# Recognition of a Lentisphaerota Low-Complexity Protein by a Nanobody

The target was a low-complexity protein from unclassified Lentisphaerota, or possibly one domain of it: MPEMKQSKMFHFLRDGKIEDFNRELQRGTAVDLENADLRGVDLRGCNLKGVSLKGAYMSYTDLRGLDLRFSNLEGASIKSAKISGAYFPENIMPEEILMSVTQGTRMRTVKHHVYEEKGKEQ

The starting nanobody, numbered sequentially rather than by an antibody scheme, was: QVQLVESGGRLVQTGGSLRLSCAASGDTFSSMSVGWFRQAPGKEREFVAAIGRGGDRTYYADSVAGRFTISRDNAKNTVALQMNSLKPEDTAIYYCAALEMSPGEVDDVYWGQGTQVTVSS

The predicted pose of the binder on its target:
């Protein structure tokens, strides 16, 4: 379920105060955005390097131009997000991005995909 | 700018087969990930199948697994959806969509205009 975090850092994003978020991040303030409700938020200009977005809900979120290469996006969903110009981590296959942006599936990270008895995948 | 055109949609009987094709303008189609999606009247668009740039990764919705096969022919700049054992529940407008990426960077997502598939009882 999407989490409405209680932290100042989360509310900076929800309130569109991106420069305040970036300033506090640079000061070393801890950030918890895992499973966060970021639906409809405009994140353009946000520095998310080293910030985990694992499981984050980013439907209709504006991600254009963001550098997400150093963020954890495992399990995040981006249904109908604006993603043009964004850089995605190498461990997320383009098909995962396509499925998530179109249908809101949770993005999976790269696995060594060999069919084995103990860990079948589709 | 990339344009996608679906073709092959028509009326078929339950248990029949149909092959859809998605063709793209331009030389970059072989570098794109492509998916098929469908929307029945009054329902949300849903995922059907997707295929990676090299054709080595394929993905299917549970509702079509074992009945539908996605494939690509990069020499012809096409992606196909072979639909077997069709059911009335497969009736929908079928759309292809493609994700274009430069190394690491999303360029854009492109959609076709759709092709109607109708499966009669």

All structures and effects described here were computed, not measured, and may not reflect real binding.

## Leu99 to Trp

In silico, the affinity of the Leu99 to Trp variant fell far below that of the starting design, which remained the template for substitution. In the binder's CDR3, Leu99 had rested against Pro94, Ile97 and Leu98, a nonpolar patch on a target helix. With tryptophan, the complex could not be modelled reliably, which suggested that the rigid indole was too bulky for the site.

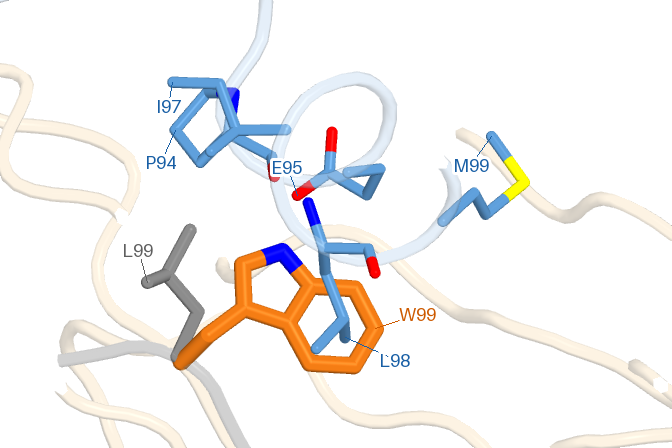
Leu99 to Trp, laid onto the template's pose near target Pro94, Ile97 and Leu98, with the old side chain gray, the new one orange and target residues blue. Dashes in these pictures mark polar contacts in a single prediction; some don't hold up in repeat predictions, and the text doesn't count them.

## Gly104 to Arg

Once Gly104 to Arg was in the sequence, predicted affinity was higher. This CDR3 glycine had made a main-chain hydrogen bond with target Phe88. Arginine kept it, added hydrogen bonds to the backbone of target Phe88, Pro89 and Ile92, and lay against Glu90. A guanidinium group can donate to several carbonyl oxygens at once, which probably suited this target loop. The variant became the template.

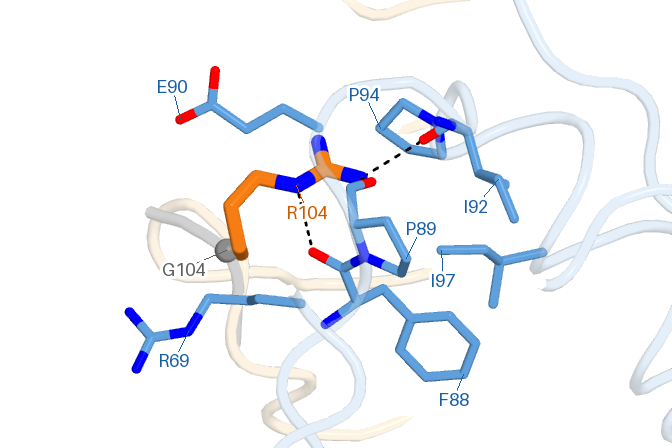
Gly104 to Arg, with target Phe88, Pro89, Glu90 and Ile92.

## Arg104 to Ile

Introducing Arg104 to Ile was predicted to weaken binding greatly. Isoleucine touched target Arg69 and Tyr87 but made none of arginine's hydrogen bonds, not even the main-chain bond that glycine had formed. The salt bridge from binder Arg57 to target Glu95 also disappeared. A branched hydrocarbon offers no donors and may have displaced the loop as well. Arg104 was retained.

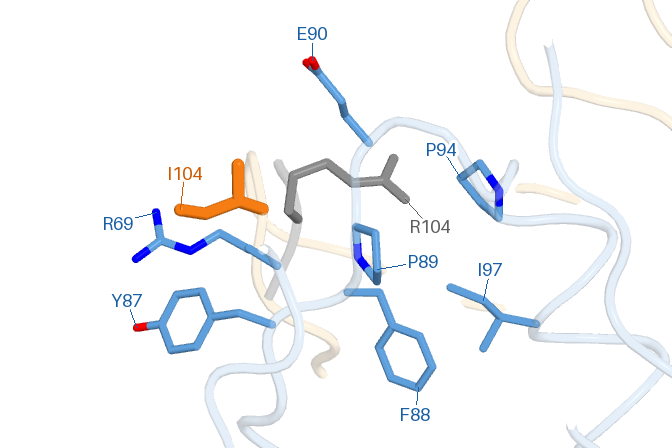
Arg104 to Ile, with target Arg69, Tyr87, Phe88 and Glu90.

## Ala97 to Tyr

Introduced into the binder, Ala97 to Tyr gave a severely compromised computed affinity. The alanine, at the base of CDR3, had only grazed target Leu98, and the tyrosine variant yielded no dependable binding arrangement. The ring presumably crowded either the target helix or the binder's own loop, so sparse contact had not meant spare room. The template kept Ala97.

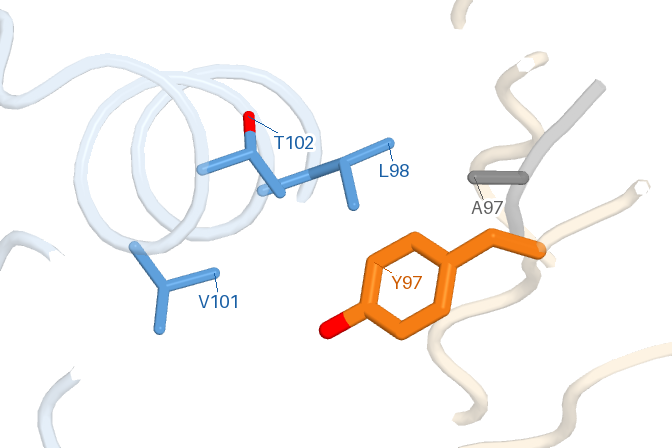
Ala97 to Tyr, with target Leu98, Val101 and Thr102.

## Glu105 to Arg

With Glu105 to Arg, binding was expected to be better. Both CDR3 side chains lay along target Gly85 and Tyr87, although arginine gave up glutamate's hydrogen bond to Tyr87. Elsewhere, binder Arg104 reached target Tyr115, and binder Phe47 left target Gln103. These contacts did not readily explain the gain; the reversal of charge may have helped, although no new salt bridge appeared. Arg105 was carried forward.

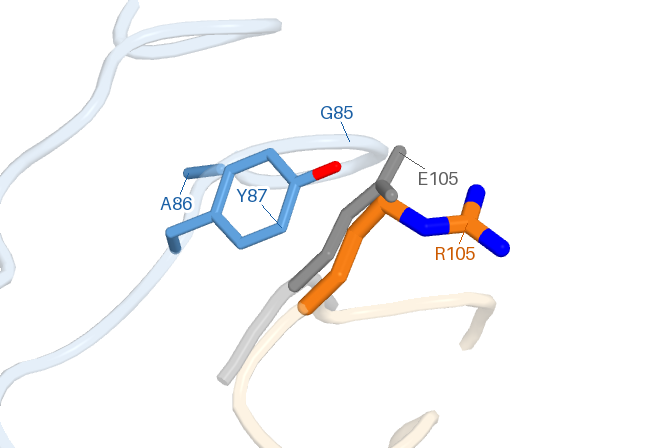
Glu105 to Arg, with target Gly85, Ala86 and Tyr87.

## Pro103 to Gly

In silico, the Pro103 to Gly variant improved on the template's affinity. The CDR3 proline had touched Lys118 near the target's C-terminus, whereas glycine made no lasting contact. The neighboring binder residue, Arg104, exchanged its contact with target Tyr115 for one with Arg69. Removing the proline ring plausibly freed the backbone to seat the loop more comfortably. This variant became the template.

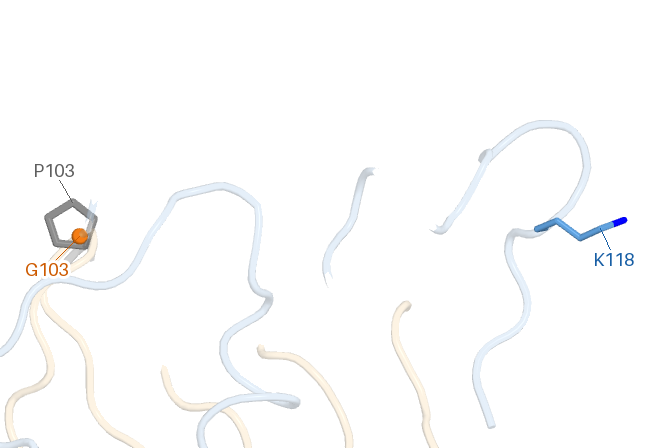
Pro103 to Gly, with target Lys118.

## Leu99 to Gln

Once Leu99 to Gln was in place, modelled affinity was lower. Leucine's close fit against target Pro94, Ile97 and Leu98 gave way to glancing contacts with these residues, Ile83 and Val101. Binder Val106 and Val109 gained contacts on the same helix, while binder Ser33 lost target Pro94. A polar amide was probably a poor match for this hydrophobic patch, and Leu99 stayed.

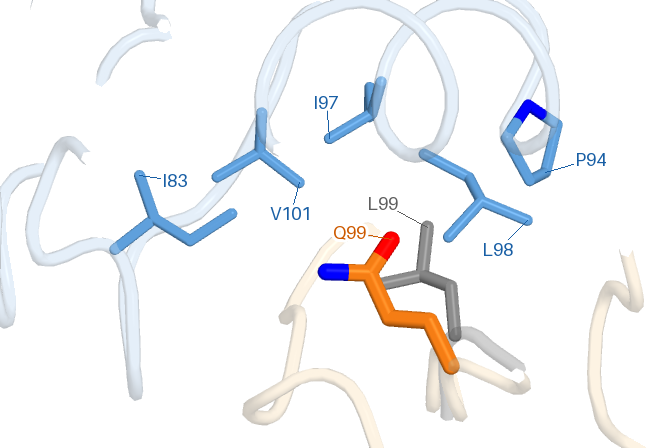
Leu99 to Gln, with target Ile83, Pro94, Ile97, Leu98 and Val101.

## Val109 to Leu

Introducing Val109 to Leu was predicted to leave binding about the same. This CDR3 valine had brushed target Leu98 and Val101, and leucine extended an equally light touch to Thr102. The extra carbon apparently buried too little surface to matter. The template was unchanged.

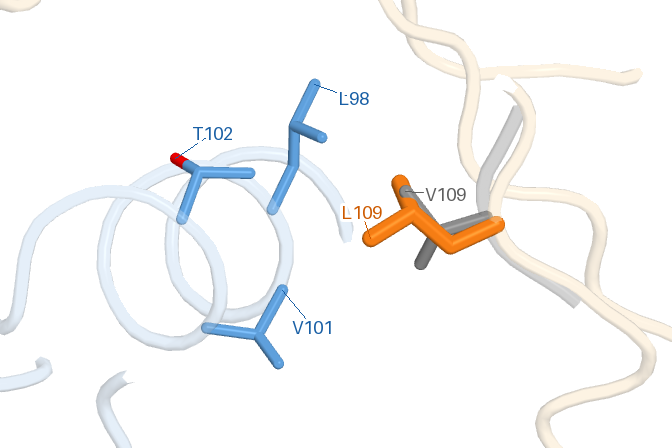
Val109 to Leu, with target Leu98, Val101 and Thr102.

## Val106 to Pro

Placed in CDR3, Val106 to Pro gave a reduced computed affinity. Proline preserved valine's contacts with target Ile83 and Phe88 and the main-chain hydrogen bond to Gly85, but lost the one to Ala86. Proline has no amide hydrogen to donate, a likely cause of the decline. Binder Leu99 and Arg104 also lost target Pro94 and Arg69, respectively, although binder Val109 gained Leu98. Val106 was kept.

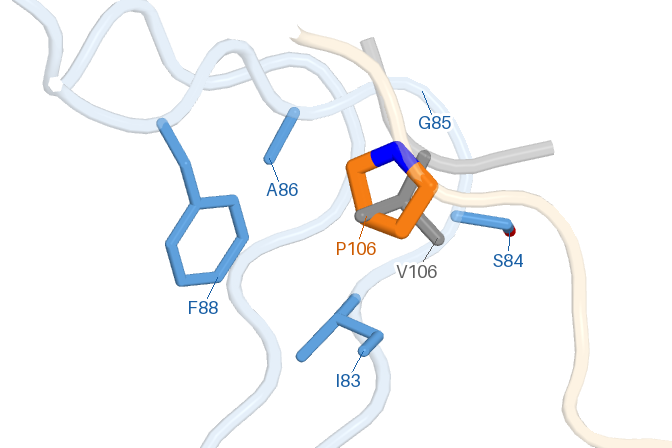
Val106 to Pro, with target Ile83, Gly85, Ala86 and Phe88.

## Gly52 to Ser

With Gly52 to Ser, binding was expected to be comparable. Both residues at this CDR2 position made only marginal contact with target Glu95, and binder Ser33 slipped off target Pro94 at no evident cost. The small hydroxyl side chain seemed to fit without adding a useful interaction. The template retained glycine.

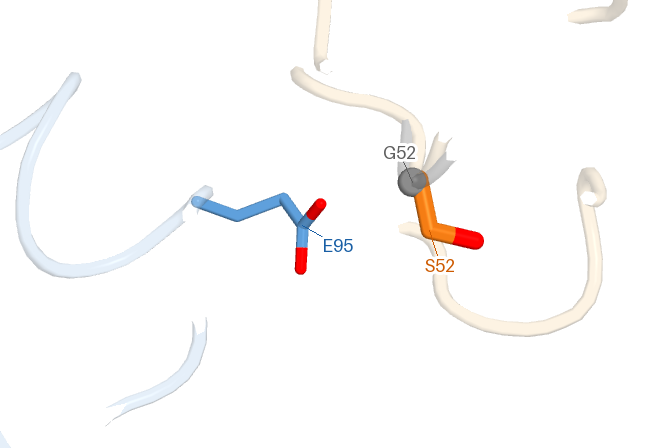
Gly52 to Ser, with target Glu95.

## Arg105 to Lys

In silico, the Arg105 to Lys variant's affinity was on par with the template's. Lysine lay against target Gly85 and Tyr87 just as arginine had. Taken with the earlier replacement of glutamate, this suggested that a long, positively charged side chain sufficed and that the guanidinium itself was dispensable. Arg105 remained.

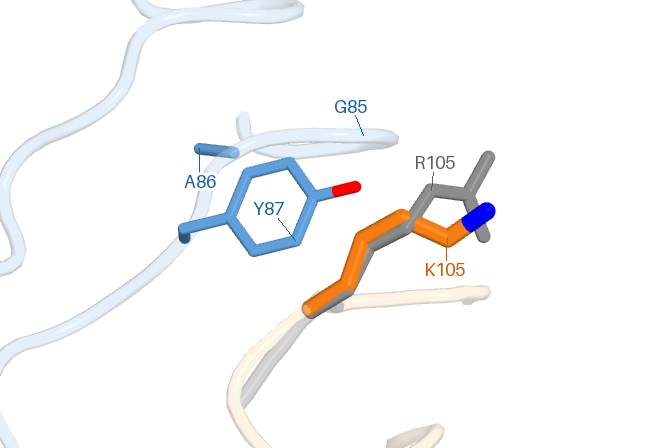
Arg105 to Lys, with target Gly85, Ala86 and Tyr87.

## Gly35 to Met

Once Gly35 to Met was in the sequence, predicted affinity was essentially unchanged. The CDR1 glycine had scarcely reached target Leu98, whereas methionine lay across Leu98, Met99, Thr102 and Gln103. Binder Val109 gained target Ile83, but framework Phe37 lost target Thr102. The new packing may have partly displaced existing packing, and the substitution was not adopted.

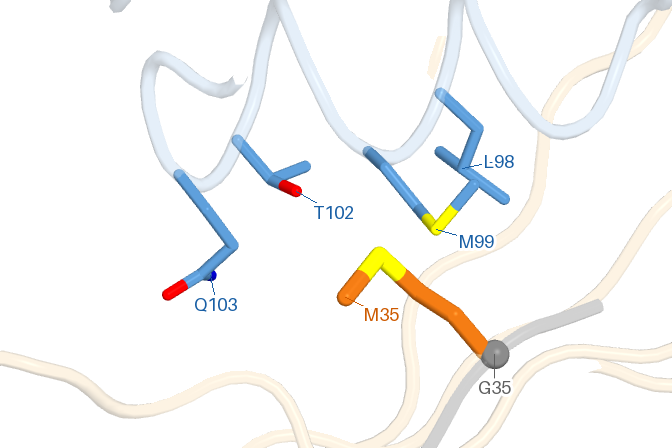
Gly35 to Met, with target Leu98, Met99, Thr102 and Gln103.

## Tyr59 to Trp

Introducing Tyr59 to Trp was predicted to weaken binding. In the template, this CDR2 tyrosine hydrogen-bonded to target Glu95 and rested against Glu95 and Met99. Tryptophan kept only the packing against Glu95. Binder Arg57 lost its salt bridge and Ser33 its contact with target Pro94, while binder Asp108 gained a hydrogen bond to target Ser84 and Val109 reached Ile83. The indole probably could not reproduce the placement of the phenol's ring and hydroxyl. Tyr59 was retained.

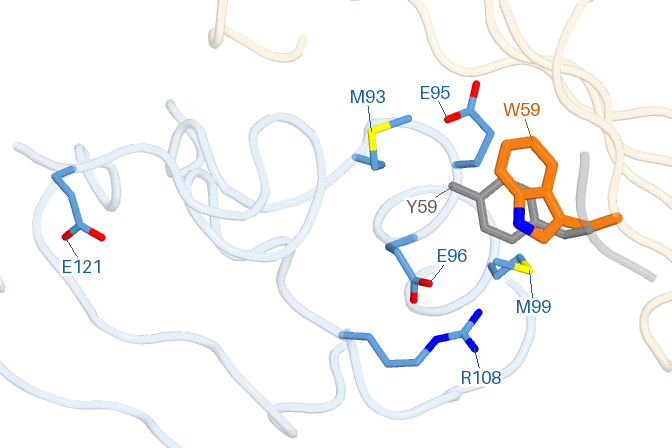
Tyr59 to Trp, with target Met93, Glu95 and Met99.

## Gly52 to Gln

Introduced into the binder, Gly52 to Gln gave a sharply reduced computed affinity. Glutamine pressed against target Glu95, which glycine had hardly met, and the salt bridge between that glutamate and binder Arg57 was lost. Since serine had been tolerated, the longer side chain most likely crowded the space around Glu95. The template kept Gly52.

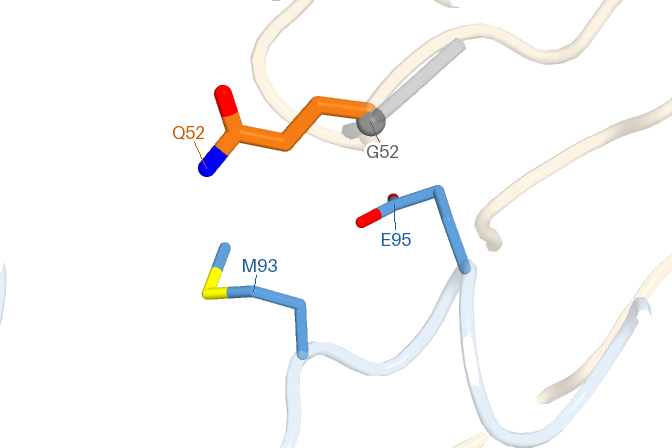
Gly52 to Gln, with target Met93 and Glu95.

## Arg57 to Asn

With Arg57 to Asn, binding was expected to be similar. The CDR2 arginine had lain against target Met93 and formed the salt bridge with Glu95; asparagine only skimmed these residues and Lys118. An ion pair often repays little more than the cost of shedding water, which may have applied here. The loss of this bridge alone was therefore unlikely to explain the earlier declines that it accompanied. Arg57 stayed in the template.

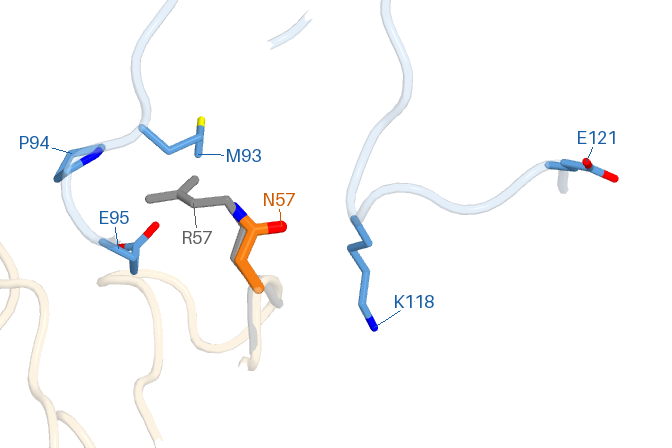
Arg57 to Asn, with target Met93, Glu95 and Lys118.

## Gly52 to Pro

In silico, the Gly52 to Pro variant's affinity declined steeply relative to the template's. Like glutamine, proline made closer contact with target Glu95. Binder Arg57 lost both Met93 and Glu95 of the target, and binder Ser33 lost Pro94. The ring probably crowded the glutamate and may also have distorted the CDR2 backbone. Glycine was again retained.

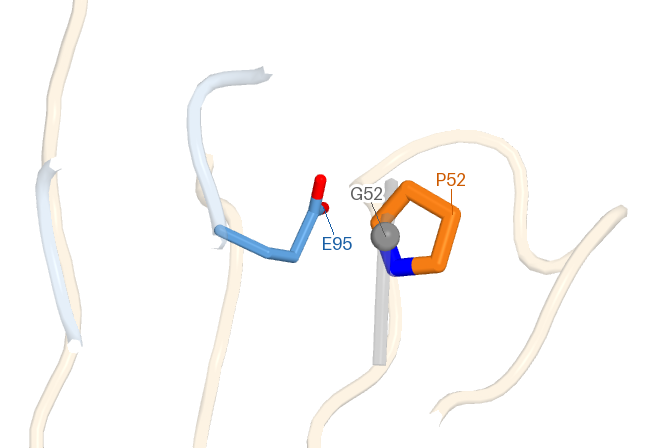
Gly52 to Pro, with target Glu95.

## Arg53 to Lys

Once Arg53 to Lys was in place, modelled affinity was about the same. Either residue at this CDR2 position had only slight contact with target Glu95. A charge-conserving exchange at the edge of the interface apparently had little to disturb, and the template was left as it stood.

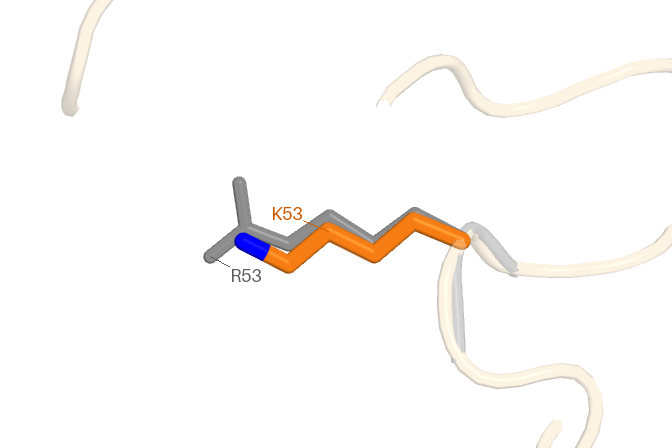
Arg53 to Lys, with no target residue close enough to be drawn.

## The resulting design

The best design carried Pro103 to Gly, Gly104 to Arg and Glu105 to Arg, all in CDR3. Its interface was modelled with confidence, and it was predicted to bind far better than the starting nanobody.

Its sequence was: QVQLVESGGRLVQTGGSLRLSCAASGDTFSSMSVGWFRQAPGKEREFVAAIGRGGDRTYYADSVAGRFTISRDNAKNTVALQMNSLKPEDTAIYYCAALEMSGRRVDDVYWGQGTQVTVSS

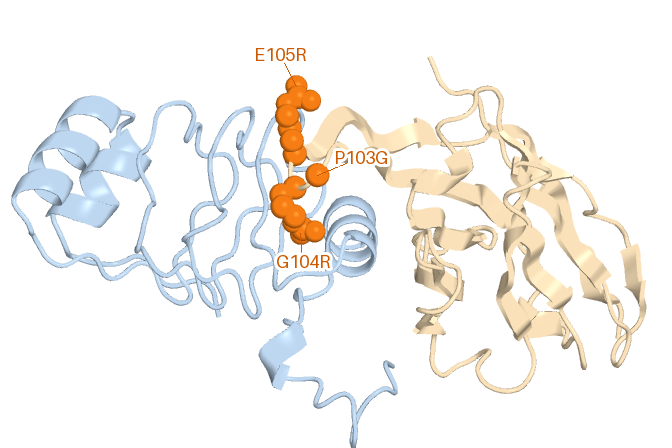
The whole final complex, with the target pale blue, the binder pale orange and the side chains that differ from the start as orange spheres.

## What the target favored in a binder

Along the target loop from Ile83 to Ile92, the predictions favored recognition of the backbone. Binder position 104 did best with arginine, which hydrogen-bonded to Phe88, Pro89 and Ile92. Position 106 suited valine, with a nonpolar side chain and a free amide hydrogen. Position 105 preferred arginine or lysine to glutamate, and position 103 preferred flexible glycine to proline.

On the target helix from Pro94 to Gln103, the predictions favored a close nonpolar fit. Binder position 99 called for a medium aliphatic side chain such as leucine, and position 59 for tyrosine, whose hydroxyl engaged Glu95. Binder Ser33, Phe37, Arg45, Phe47, Met101 and Trp111 also met this helix in the final model, but were not varied. Positions 35, 53, 57 and 109 tolerated the substitutions tried without a clear gain.

The predictions disfavored large rings at binder positions 59 (tryptophan), 97 and 99, a polar amide at 99, isoleucine at 104 and proline at 106. At position 52, they allowed glycine or serine but not glutamine or proline, so a small residue appeared the safest neighbor for target Glu95.